Scientist: This site on phosphoglycerate mutase from a Planctomycetaceae bacterium mixes greasy leucines, exposed loop backbone and charges of both signs. How does a binder cover such a surface without stranding polar groups away from water? Ours is a helical minibinder of 69 residues.

The target is: MPIIALVRPGCTDFDVENRIQGNLDLPLNDAGRAQVAATIDQLAEWPLEAVFTSPVNPARSTAEAIADTLQLPLQVQVELQNIDHGLWQGLSLEEIKRKSPKILKQWQESPELVRPPEGETIQEALARALSVLKKPMKREVSFAIVTSDPLTTLLGCAITSDRPEFENVTGCRGQDQLIAIYSTNGRIPATDPDHPWRTQAATGSLVSVSSENGSTPGG

The starting binder is: SAEEERARNSEIVAEYLEELKELAEELGGGFGIVEEAAKRLAALVEAGATRSQLLLEAYFVSKRIEEAQ

The two are predicted to dock like this:
Amino acid sequence: MPIIALVRPGCTDFDVENRIQGNLDLPLNDAGRAQVAATIDQLAEWPLEAVFTSPVNPARSTAEAIADTLQLPLQVQVELQNIDHGLWQGLSLEEIKRKSPKILKQWQESPELVRPPEGETIQEALARALSVLKKPMKREVSFAIVTSDPLTTLLGCAITSDRPEFENVTGCRGQDQLIAIYSTNGRIPATDPDHPWRTQAATGSLVSVSSENGSTPGG
Amino acid sequence: SAEEERARNSEIVAEYLEELKELAEELGGGFGIVEEAAKRLAALVEAGATRSQLLLEAYFVSKRIEEAQ
């Protein structure tokens, strides 16, 4: 049964400072390196055949460590860059809240209605990221995707055809989850033009969620 | 235009440098790091660096000031 592992990279100093990283290239911090080690230990238990990642850090270096340790082929895909948050990148949520509280609230409640200034929409980012999944899913390969929130959350919700919870799409620290494992059901993801958070049907089901402290059944 | 973008980026750099000067004043040191950053940021603007590149340079300069203290 093929699986998809959605993997969050180890943390950066922007995560600690609650700053929007978006597609900025930032290195892992010390805690982030420890998270990568835990991620590798958990992923070793799954029959992965390939790793796909963003060209920028921390996703790139996380994926390189996974692929090197587990002896898996690595593919770097520009389509897996996190959402370009434009002028919000580098700002903390507190700073955005002071400057643009109504826009931030709308972003958190209905992100499909907001384009960050000089950034991209959630729909644009999801569509390009889903394009990476199609070939390995069609070939029934088990693989990992290493990319940052909120794109990671959006991909998980797309696989299950669910709407994401607002707090999980802010682009800042929001989850302890390192790994989410999905089984695939043989369908290929296709975006729904009327529901930008959904695919037309679920293409997989959540099987497991892991943190630094171990895994739990996802359901 | 490229000319308008460079003008905006020069203003952004000026804002970053004021913040870095304030940090050095608060910490009581690192003024040499700020002076070097002013030269590097100006060179980056002249070379056509993006807003993101300027932001990251200024951010890492702030970390160097903090570490030096």
């Amino acid at each position: 049964m093929p699986i998809i592992a959605l993997v969050r990279p180890g943390c950066t100093d922007f995560d600690v400072e609650n700053r929007i990283q978006g597609n900025l290239d930032l290195p892992l911090n010390d805690a982030g390196r420890a998270q990568v080690a835990a991620t590798i230990d958990q992923l070793a238990e799954w029959p992965l055949e390939a790793v796909f990642t963003s060209p920028v850090n921390p996703a790139r270096s996380t994926a390189e460590a996974i692929a090197d340790t587990l002896q898996l082929p690595l593919q770097v895909q520009v389509e897996l860059q996190n959402i370009d948050h434009g002028l919000w990148q580098g700002l903390s949520l507190e700073e955005i809240k002071r400057k643009s509280p109504k826009i931030l609230k709308q972003w958190q409640e209905s992100p499909e209605l907001v384009r960050p200034p000089e950034g991209e929409t959630i729909q644009e980012a999801l569509a390009r990221a889903l394009s990476v999944l199609k070939k390995p899913m069609k070939r029934e390969v088990s693989f990992a995707i290493v990319t940052s929130d909120p794109l990671t959350t959006l991909l998980g919700c797309a696989i299950t055809s669910d709407r994401p919870e607002f707090e999980n799409v802010t682009g800042c620290r929001g989850q302890d989850q390192l790994i989410a494992i999905y089984s695939t059901n043989g369908r290929i993801p296709a975006t729904d033009p009327d529901h930008p958070w959904r695919t037309q049907a679920a293409t997989g089901s959540l099987v497991s969620v892991s943190s630094e402290n171990g895994s739990t059944p996802g359901g | 235009s490229a000319e308008e973008e460079r003008a905006r980026n020069s203003e952004i750099v000026a804002e970053y440098l004021e913040e870095l000067k304030e940090l050095a004043e608060e910490l009581g040191g690192g003024f040499g790091i700020v002076e070097e950053a002013a030269k590097r940021l100006a060179a980056l603007v002249e070379a056509g660096a993006t807003r993101s590149q300027l932001l990251l340079e200024a951010y890492f300069v702030s970390k160097r000031i903090e570490e030096a203290q």

Colleague: We can compare variants, each built on the current lead. Every structure and change in binding here is computed, not measured.

Scientist: The first step changes the binder's serine 52 to threonine, leucine 55 to glutamate and lysine 63 to arginine, all in helix 3. On the target, Ser52 grazes Leu24 and Gln89, Leu55 rests against Gly90, and Lys63 pairs with Glu17. How would this change engagement?

Colleague: It greatly weakens predicted engagement, leaving no reliable pose. Putting a charge against the target's Gly90 may be costly, but the three effects can't be separated.

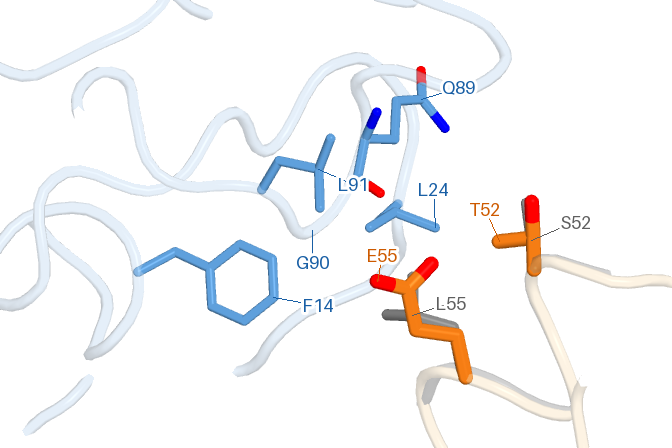
Serine 52 to threonine and leucine 55 to glutamate, overlaid on the earlier pose, with old side chains gray, new ones orange, and target residues including Leu24, Gln89 and Gly90 blue. In every panel, a dashed line is a polar contact in that particular model; the description keeps to bonds found in a majority of the models.

Scientist: Consider glutamate 26 to lysine, leucine 56 to lysine and glutamate 66 to serine. Only Leu56 has steady contacts, with target Leu24 and Leu26. Does this raise, lower or preserve binding?

Colleague: It lowers predicted binding sharply, and the binder's placement becomes uncertain. Those leucines probably make poor neighbours for a charge.

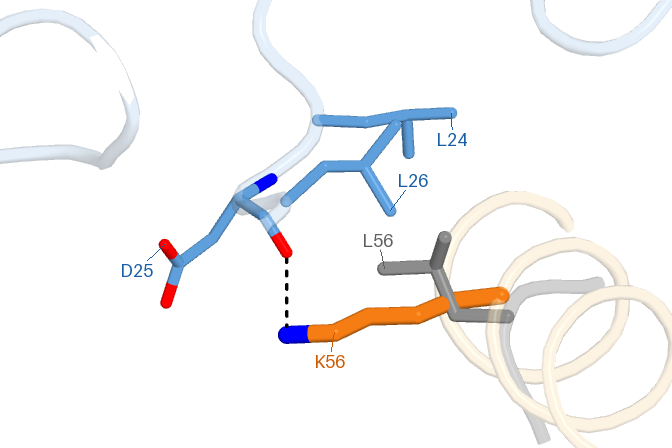
Leucine 56 to lysine beside target Leu24, Asp25 and Leu26.

Scientist: Do arginine 51 to alanine and leucine 55 to glutamine cost us anything? The originals lie against target Leu87 and Gly90, respectively.

Colleague: Yes, modelled binding falls, with no dependable pose. Shortening one side chain and making the other polar plausibly sacrifices packing.

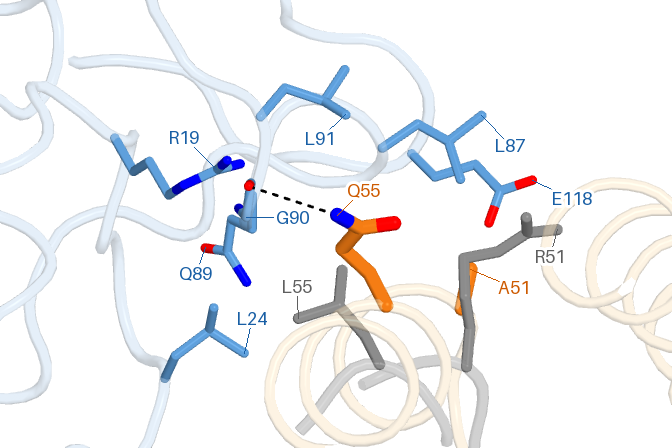
Arginine 51 to alanine and leucine 55 to glutamine near target Leu87 and Gly90.

Scientist: Tyr16 in helix 1 has no steady partner, while Phe60 leans on target Pro27. So if I introduce tyrosine 16 to arginine and phenylalanine 60 to tyrosine, does binding go down?

Colleague: No, predicted binding rises greatly, and this becomes the current lead. Arg16 hydrogen-bonds to the target's Leu87 backbone and lies along Leu91, despite the like charge of Lys99 nearby. Tyr60 only brushes target Leu26 and Pro27.

Elsewhere, Arg8 gains a salt bridge to target Glu118, Ile12 meets target Leu87, and Arg51 trades that leucine for a bridge to target Asp84. Leu55 leaves target Gly90. Arginine's long reach and hydrogen-bond donors may anchor helix 1, though the substitutions arrive together.

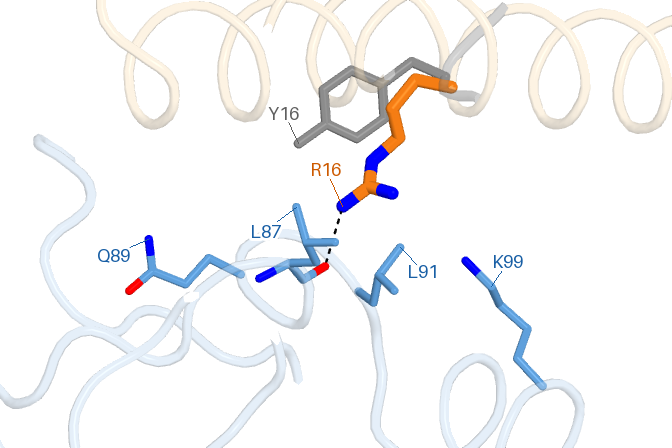
Tyrosine 16 to arginine near target Leu87, Leu91 and Lys99, with the old binder overlaid on the new pose.

Scientist: In which direction do arginine 8 to proline, tyrosine 59 to tryptophan and lysine 63 to tyrosine push binding? Arg8 and Lys63 bridge to target Glu118 and Glu17. Tyr59 nestles against target Phe14, Glu17 and Arg19, hydrogen-bonding to the glutamate.

Colleague: Steeply downward in the prediction, without a trustworthy pose. Neither replacement can keep those salt bridges, proline may distort helix 1, and tryptophan may fit poorly.

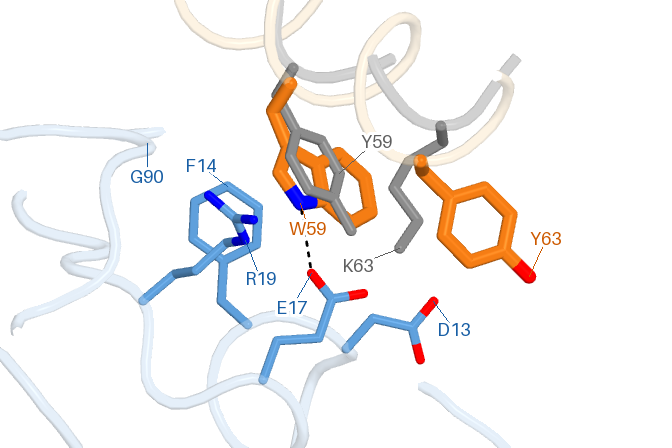
Tyrosine 59 to tryptophan and lysine 63 to tyrosine near target Phe14, Glu17 and Arg19.

Scientist: How would glutamate 19 to aspartate, serine 52 to asparagine and tyrosine 60 to tryptophan change engagement? On the target, Glu19 pairs with Lys99, Ser52 now hydrogen-bonds to Asn23, and Tyr60 skims Leu26 and Pro27.

Colleague: They strengthen predicted engagement, and all three carry into the current lead. Asn52 hydrogen-bonds to target Asn23 and Gln89 and contacts Leu24, while Arg16 adds a bond to the target's Gln89 backbone. Asp19 keeps the bridge, and Trp60 has no steady contact. The likeliest contributor is asparagine's amide, which both donates and accepts hydrogen bonds.

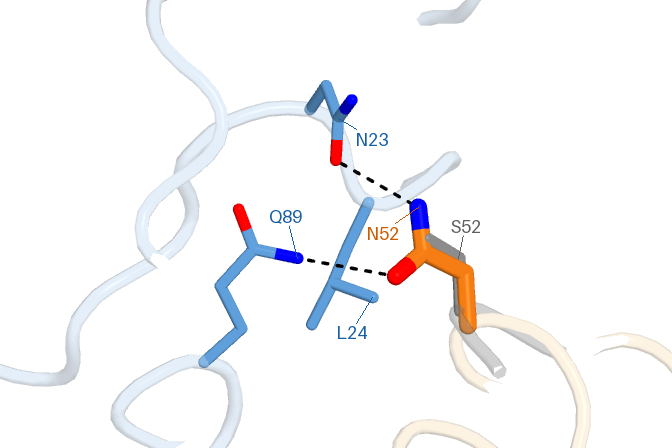
Serine 52 to asparagine beside target Asn23, Leu24 and Gln89.

Scientist: Consider arginine 51 to asparagine and tyrosine 59 to asparagine. Arg51 engages target Asp84, Gly86 and the Glu118 backbone, and Tyr59 covers the target's Phe14 patch. What happens to binding?

Colleague: It is predicted to fall steeply, and no convincing pose emerges. Asparagine probably lacks the reach for either job, and offers neither charge nor ring.

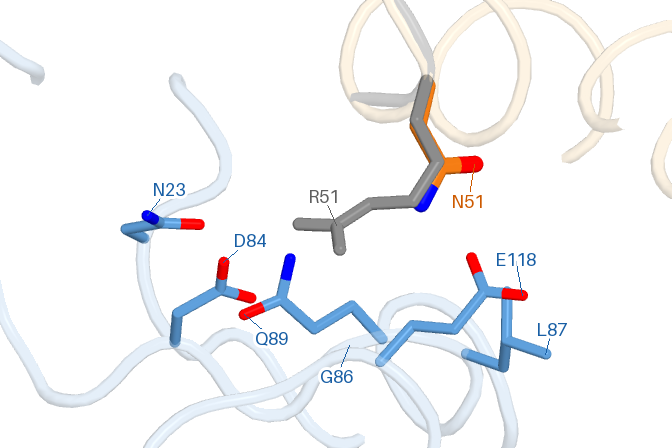
Arginine 51 to asparagine, overlaid on the earlier pose, near target Asp84, Gly86 and Glu118.

Scientist: Is there a cost to isoleucine 12 to arginine, arginine 16 to leucine and aspartate 19 to glutamate? Ile12 touches target Leu87, Arg16 holds the target loop at Leu87, Gln89 and Leu91, and Asp19 pairs with target Lys99.

Colleague: Yes, computed binding declines. Arg12 retains the packing and bridges to target Glu118, but Arg8 loses its own bridge there. Glu19 stays paired, while Leu16 has no lasting contact. Releasing the loop seems the likeliest cost.

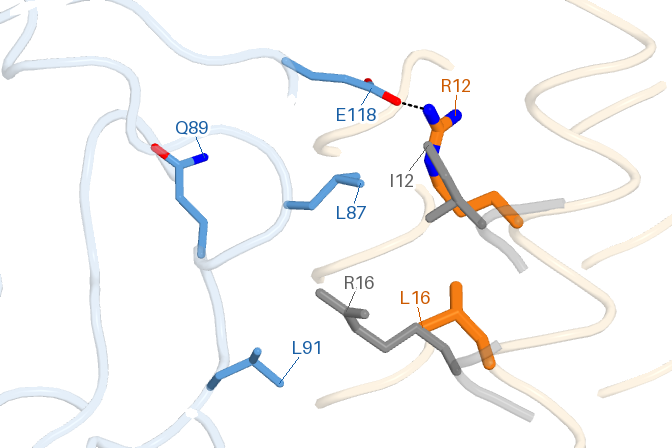
Isoleucine 12 to arginine and arginine 16 to leucine near target Leu87, Leu91 and Glu118.

Scientist: So if I introduce arginine 16 to valine and arginine 51 to lysine, changing the residues that hold that loop and target Asp84, does binding go down?

Colleague: Yes, it is expected to drop. Val16 loses the loop. Lys51 still bridges to target Asp84 and touches Glu118, but without the backbone hydrogen bond. Either loss could matter.

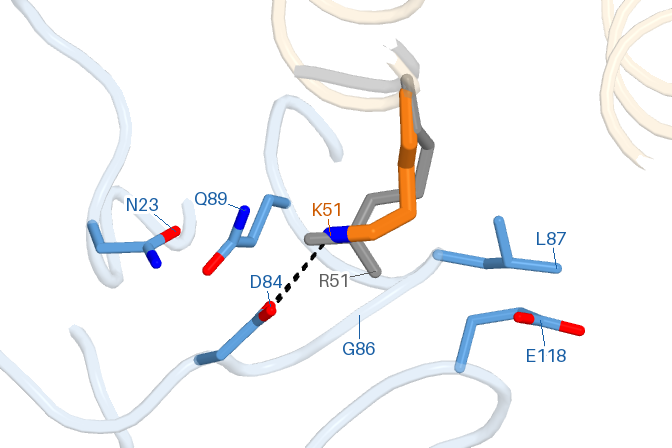
Arginine 51 to lysine near target Asp84, Gly86 and Glu118.

Scientist: Which way do arginine 16 to leucine and lysine 63 to histidine push binding? They replace the loop contact and the partner of target Glu17.

Colleague: Downward, by prediction. Leu16 makes no steady contact and His63 only grazes target Glu17, although Arg51 gains packing against target Leu87. Mostly neutral histidine probably replaces lysine poorly, and leucine's side chain cannot hydrogen-bond.

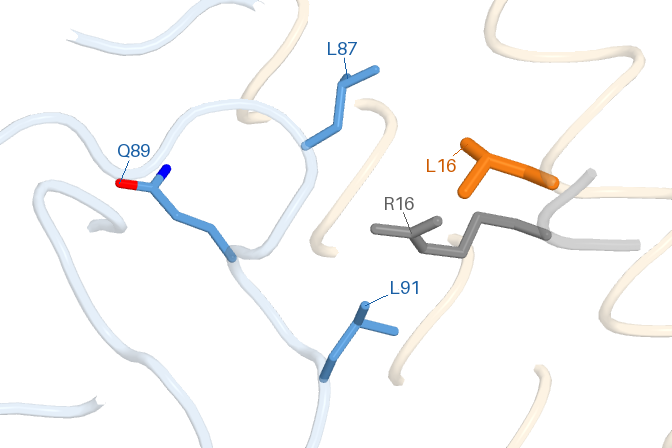
Arginine 16 to leucine near target Leu87, Gln89 and Leu91.

Scientist: How would leucine 27 to lysine in helix 1 and arginine 64 to glutamate in helix 3 change engagement? Neither original steadily touches the target.

Colleague: Predicted engagement is about unchanged, so the current lead stays. The replacements also lie clear of the target, which probably explains the tolerance.

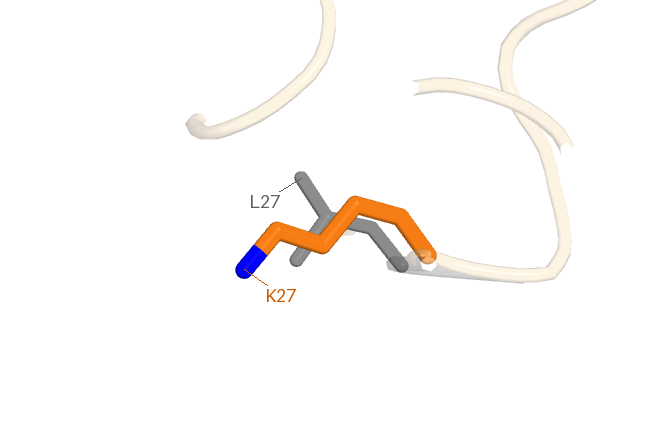
Leucine 27 to lysine, with no target residue close enough to draw.

Scientist: Consider arginine 16 to tryptophan, leucine 56 to glutamate and lysine 63 to tyrosine. Their present target partners are the Leu87 loop, Leu26 and Glu17. Is binding raised, lowered or preserved?

Colleague: Greatly lowered in the model, with no settled pose to inspect. Removing two positive partners while putting an acid beside a leucine could all contribute.

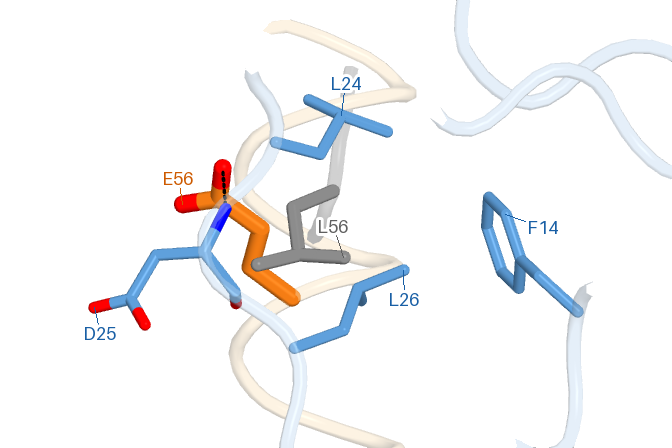
Leucine 56 to glutamate near target Leu24, Asp25 and Leu26.

Scientist: Do glutamate 15 to arginine and arginine 16 to phenylalanine cost anything? Glu15 pairs with target Lys99, beside Arg16's hold on the loop.

Colleague: Yes, some predicted binding is lost. Arg15 merely brushes target Leu87, and Phe16 finds no stable partner. Arg51 and Leu55 gain packing against target Leu87 and Leu24, apparently too little to replace the polar contacts.

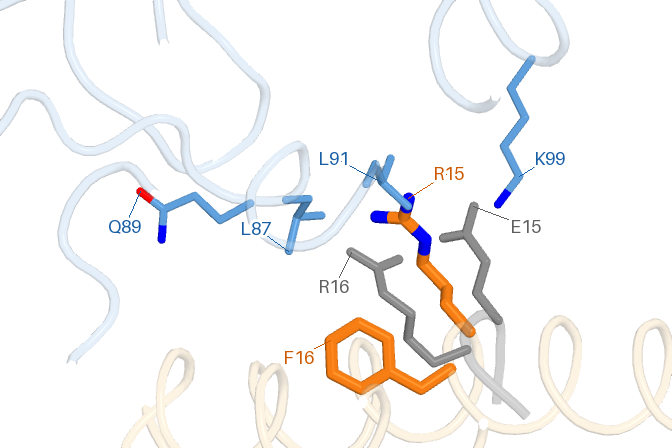
Glutamate 15 to arginine and arginine 16 to phenylalanine near target Leu87 and Lys99.

Scientist: If I introduce arginine 51 to alanine, leucine 56 to phenylalanine and tyrosine 59 to leucine, does binding go down? These meet the target around Asp84, Leu26 and Phe14, respectively.

Colleague: Yes, computed binding drops heavily, and the pose is unresolved. Losing arginine's charge and tyrosine's ring and hydroxyl may loosen helix 3, while phenylalanine might crowd its neighbours.

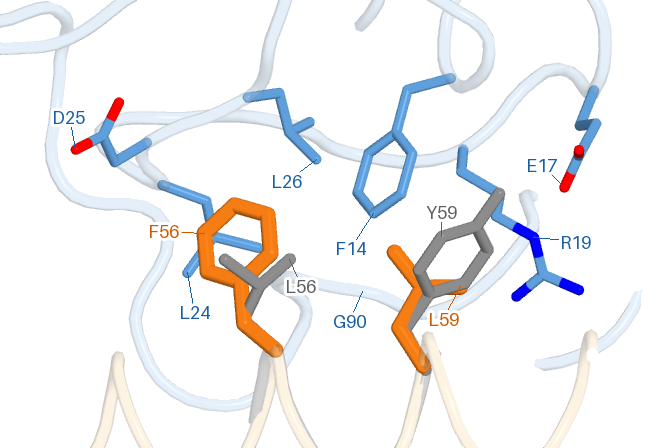
Leucine 56 to phenylalanine and tyrosine 59 to leucine, overlaid on the earlier pose, near target Phe14, Glu17 and Leu26.

Scientist: In which direction do threonine 50 to serine, in a binder loop, and tryptophan 60 to lysine push binding? Neither original has a steady target contact.

Colleague: Predicted binding stays roughly put, and the current lead is kept. Neither replacement engages the target, suggesting permissive positions. Leu56 loses contact with target Leu26 without evident cost.

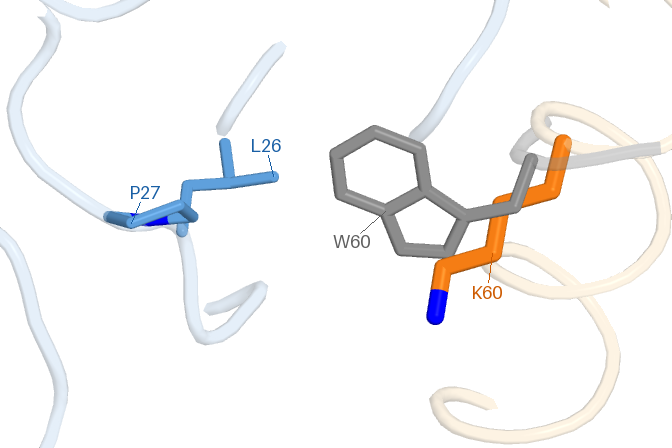
Tryptophan 60 to lysine near target Leu26 and Pro27.

Scientist: How would glutamate 22 to lysine and asparagine 52 to serine change engagement? Glu22 skims target Arg98, and Asn52 links target Asn23, Leu24 and Gln89.

Colleague: They weaken modelled engagement. Lys22 has no regular partner, Ser52 only grazes those three residues, and Arg16 loses its bond to target Gln89. Serine may be too short to support that network.

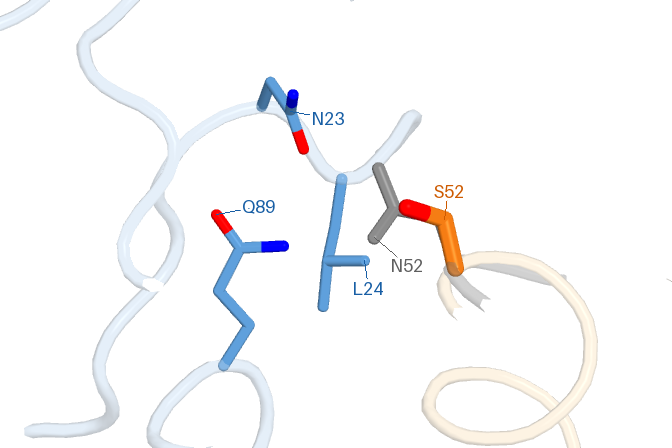
Asparagine 52 to serine beside target Asn23, Leu24 and Gln89.

Scientist: Consider arginine 16 to tyrosine and aspartate 19 to glutamate, at the contacts with the target's Leu87 loop and Lys99. Does this step raise, lower or preserve binding?

Colleague: It lowers predicted binding sharply. Glu19 keeps the salt bridge while Tyr16 loses the loop, which points toward position 16.

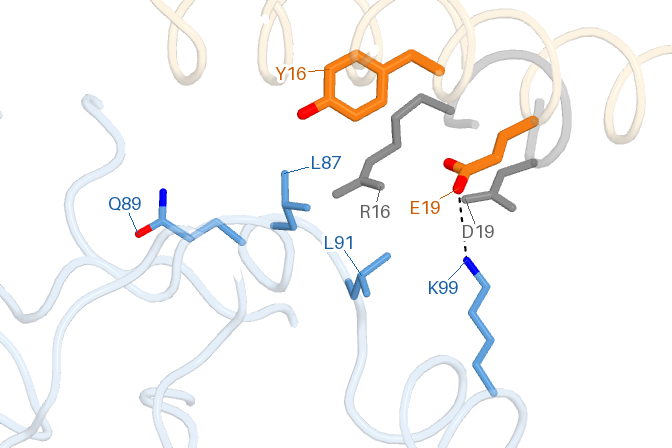
Arginine 16 to tyrosine and aspartate 19 to glutamate near target Leu87, Leu91 and Lys99.

Scientist: Do arginine 8 to tyrosine, arginine 16 to glutamate and leucine 55 to methionine cost us anything? The originals meet the target's Glu118, Leu87 loop and Gln89, respectively.

Colleague: Yes, the predicted loss is large. Tyr8 scarcely reaches target Leu87 and Glu118, and Glu16 has no steady contact. Ile12's packing and the bridges from Asp19 and Arg51 disappear too. Met55 meets target Leu24 and Gly90, and Trp60 meets target Pro27, but this packing apparently cannot offset loosening helix 1.

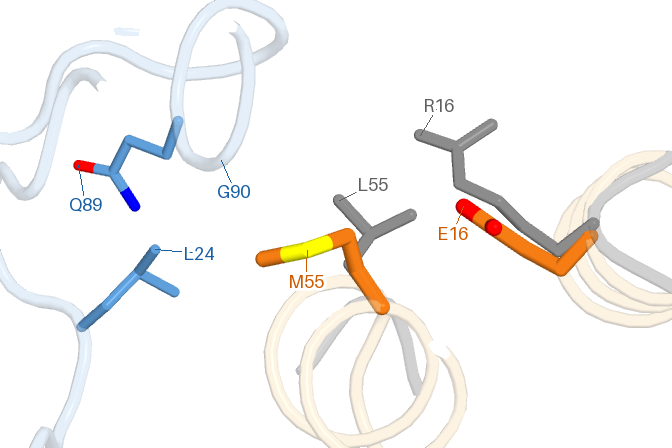
Arginine 16 to glutamate and leucine 55 to methionine, with target Leu24, Gln89 and Gly90 and the old binder overlaid on the new pose.

Scientist: Which design ranks best overall?

Colleague: The lead from the sixth step, predicted to bind far better than the start, with a confidently modelled interface. It carries Arg16, Asp19, Asn52 and Trp60.

Its sequence is: SAEEERARNSEIVAERLEDLKELAEELGGGFGIVEEAAKRLAALVEAGATRNQLLLEAYWVSKRIEEAQ

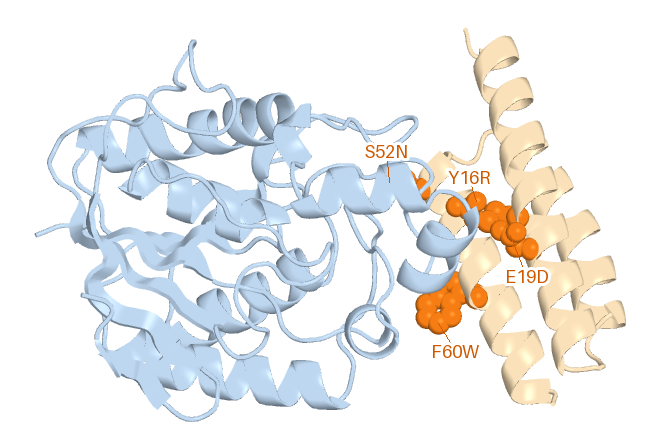
The whole final complex, with the target pale blue, the binder pale orange, and side chains that differ from the start as orange spheres.

Scientist: So what does this target want from a binder?

Colleague: The predictions favor two helices with polar side chains that reach its loops and charges. On helix 1, that means Arg16 for the target's Leu87 and Gln89 backbone, Arg8 for target Glu118, packing from position 12 against target Leu87, and acids at 15 and 19 for target Lys99.

On helix 3, they favor Arg51 for target Asp84, an amide at 52 for target Asn23 and Gln89, leucines at 55 and 56, and Tyr59 and Lys63 around target Phe14 and Glu17. Binder positions 27, 50, 60 and 64 look tolerant.

They disfavor charges at binder positions 55 and 56, hydrophobic or acidic replacements for Arg16, and shortening Arg51 or Tyr59. Because every step combines substitutions, each of these preferences remains an inference.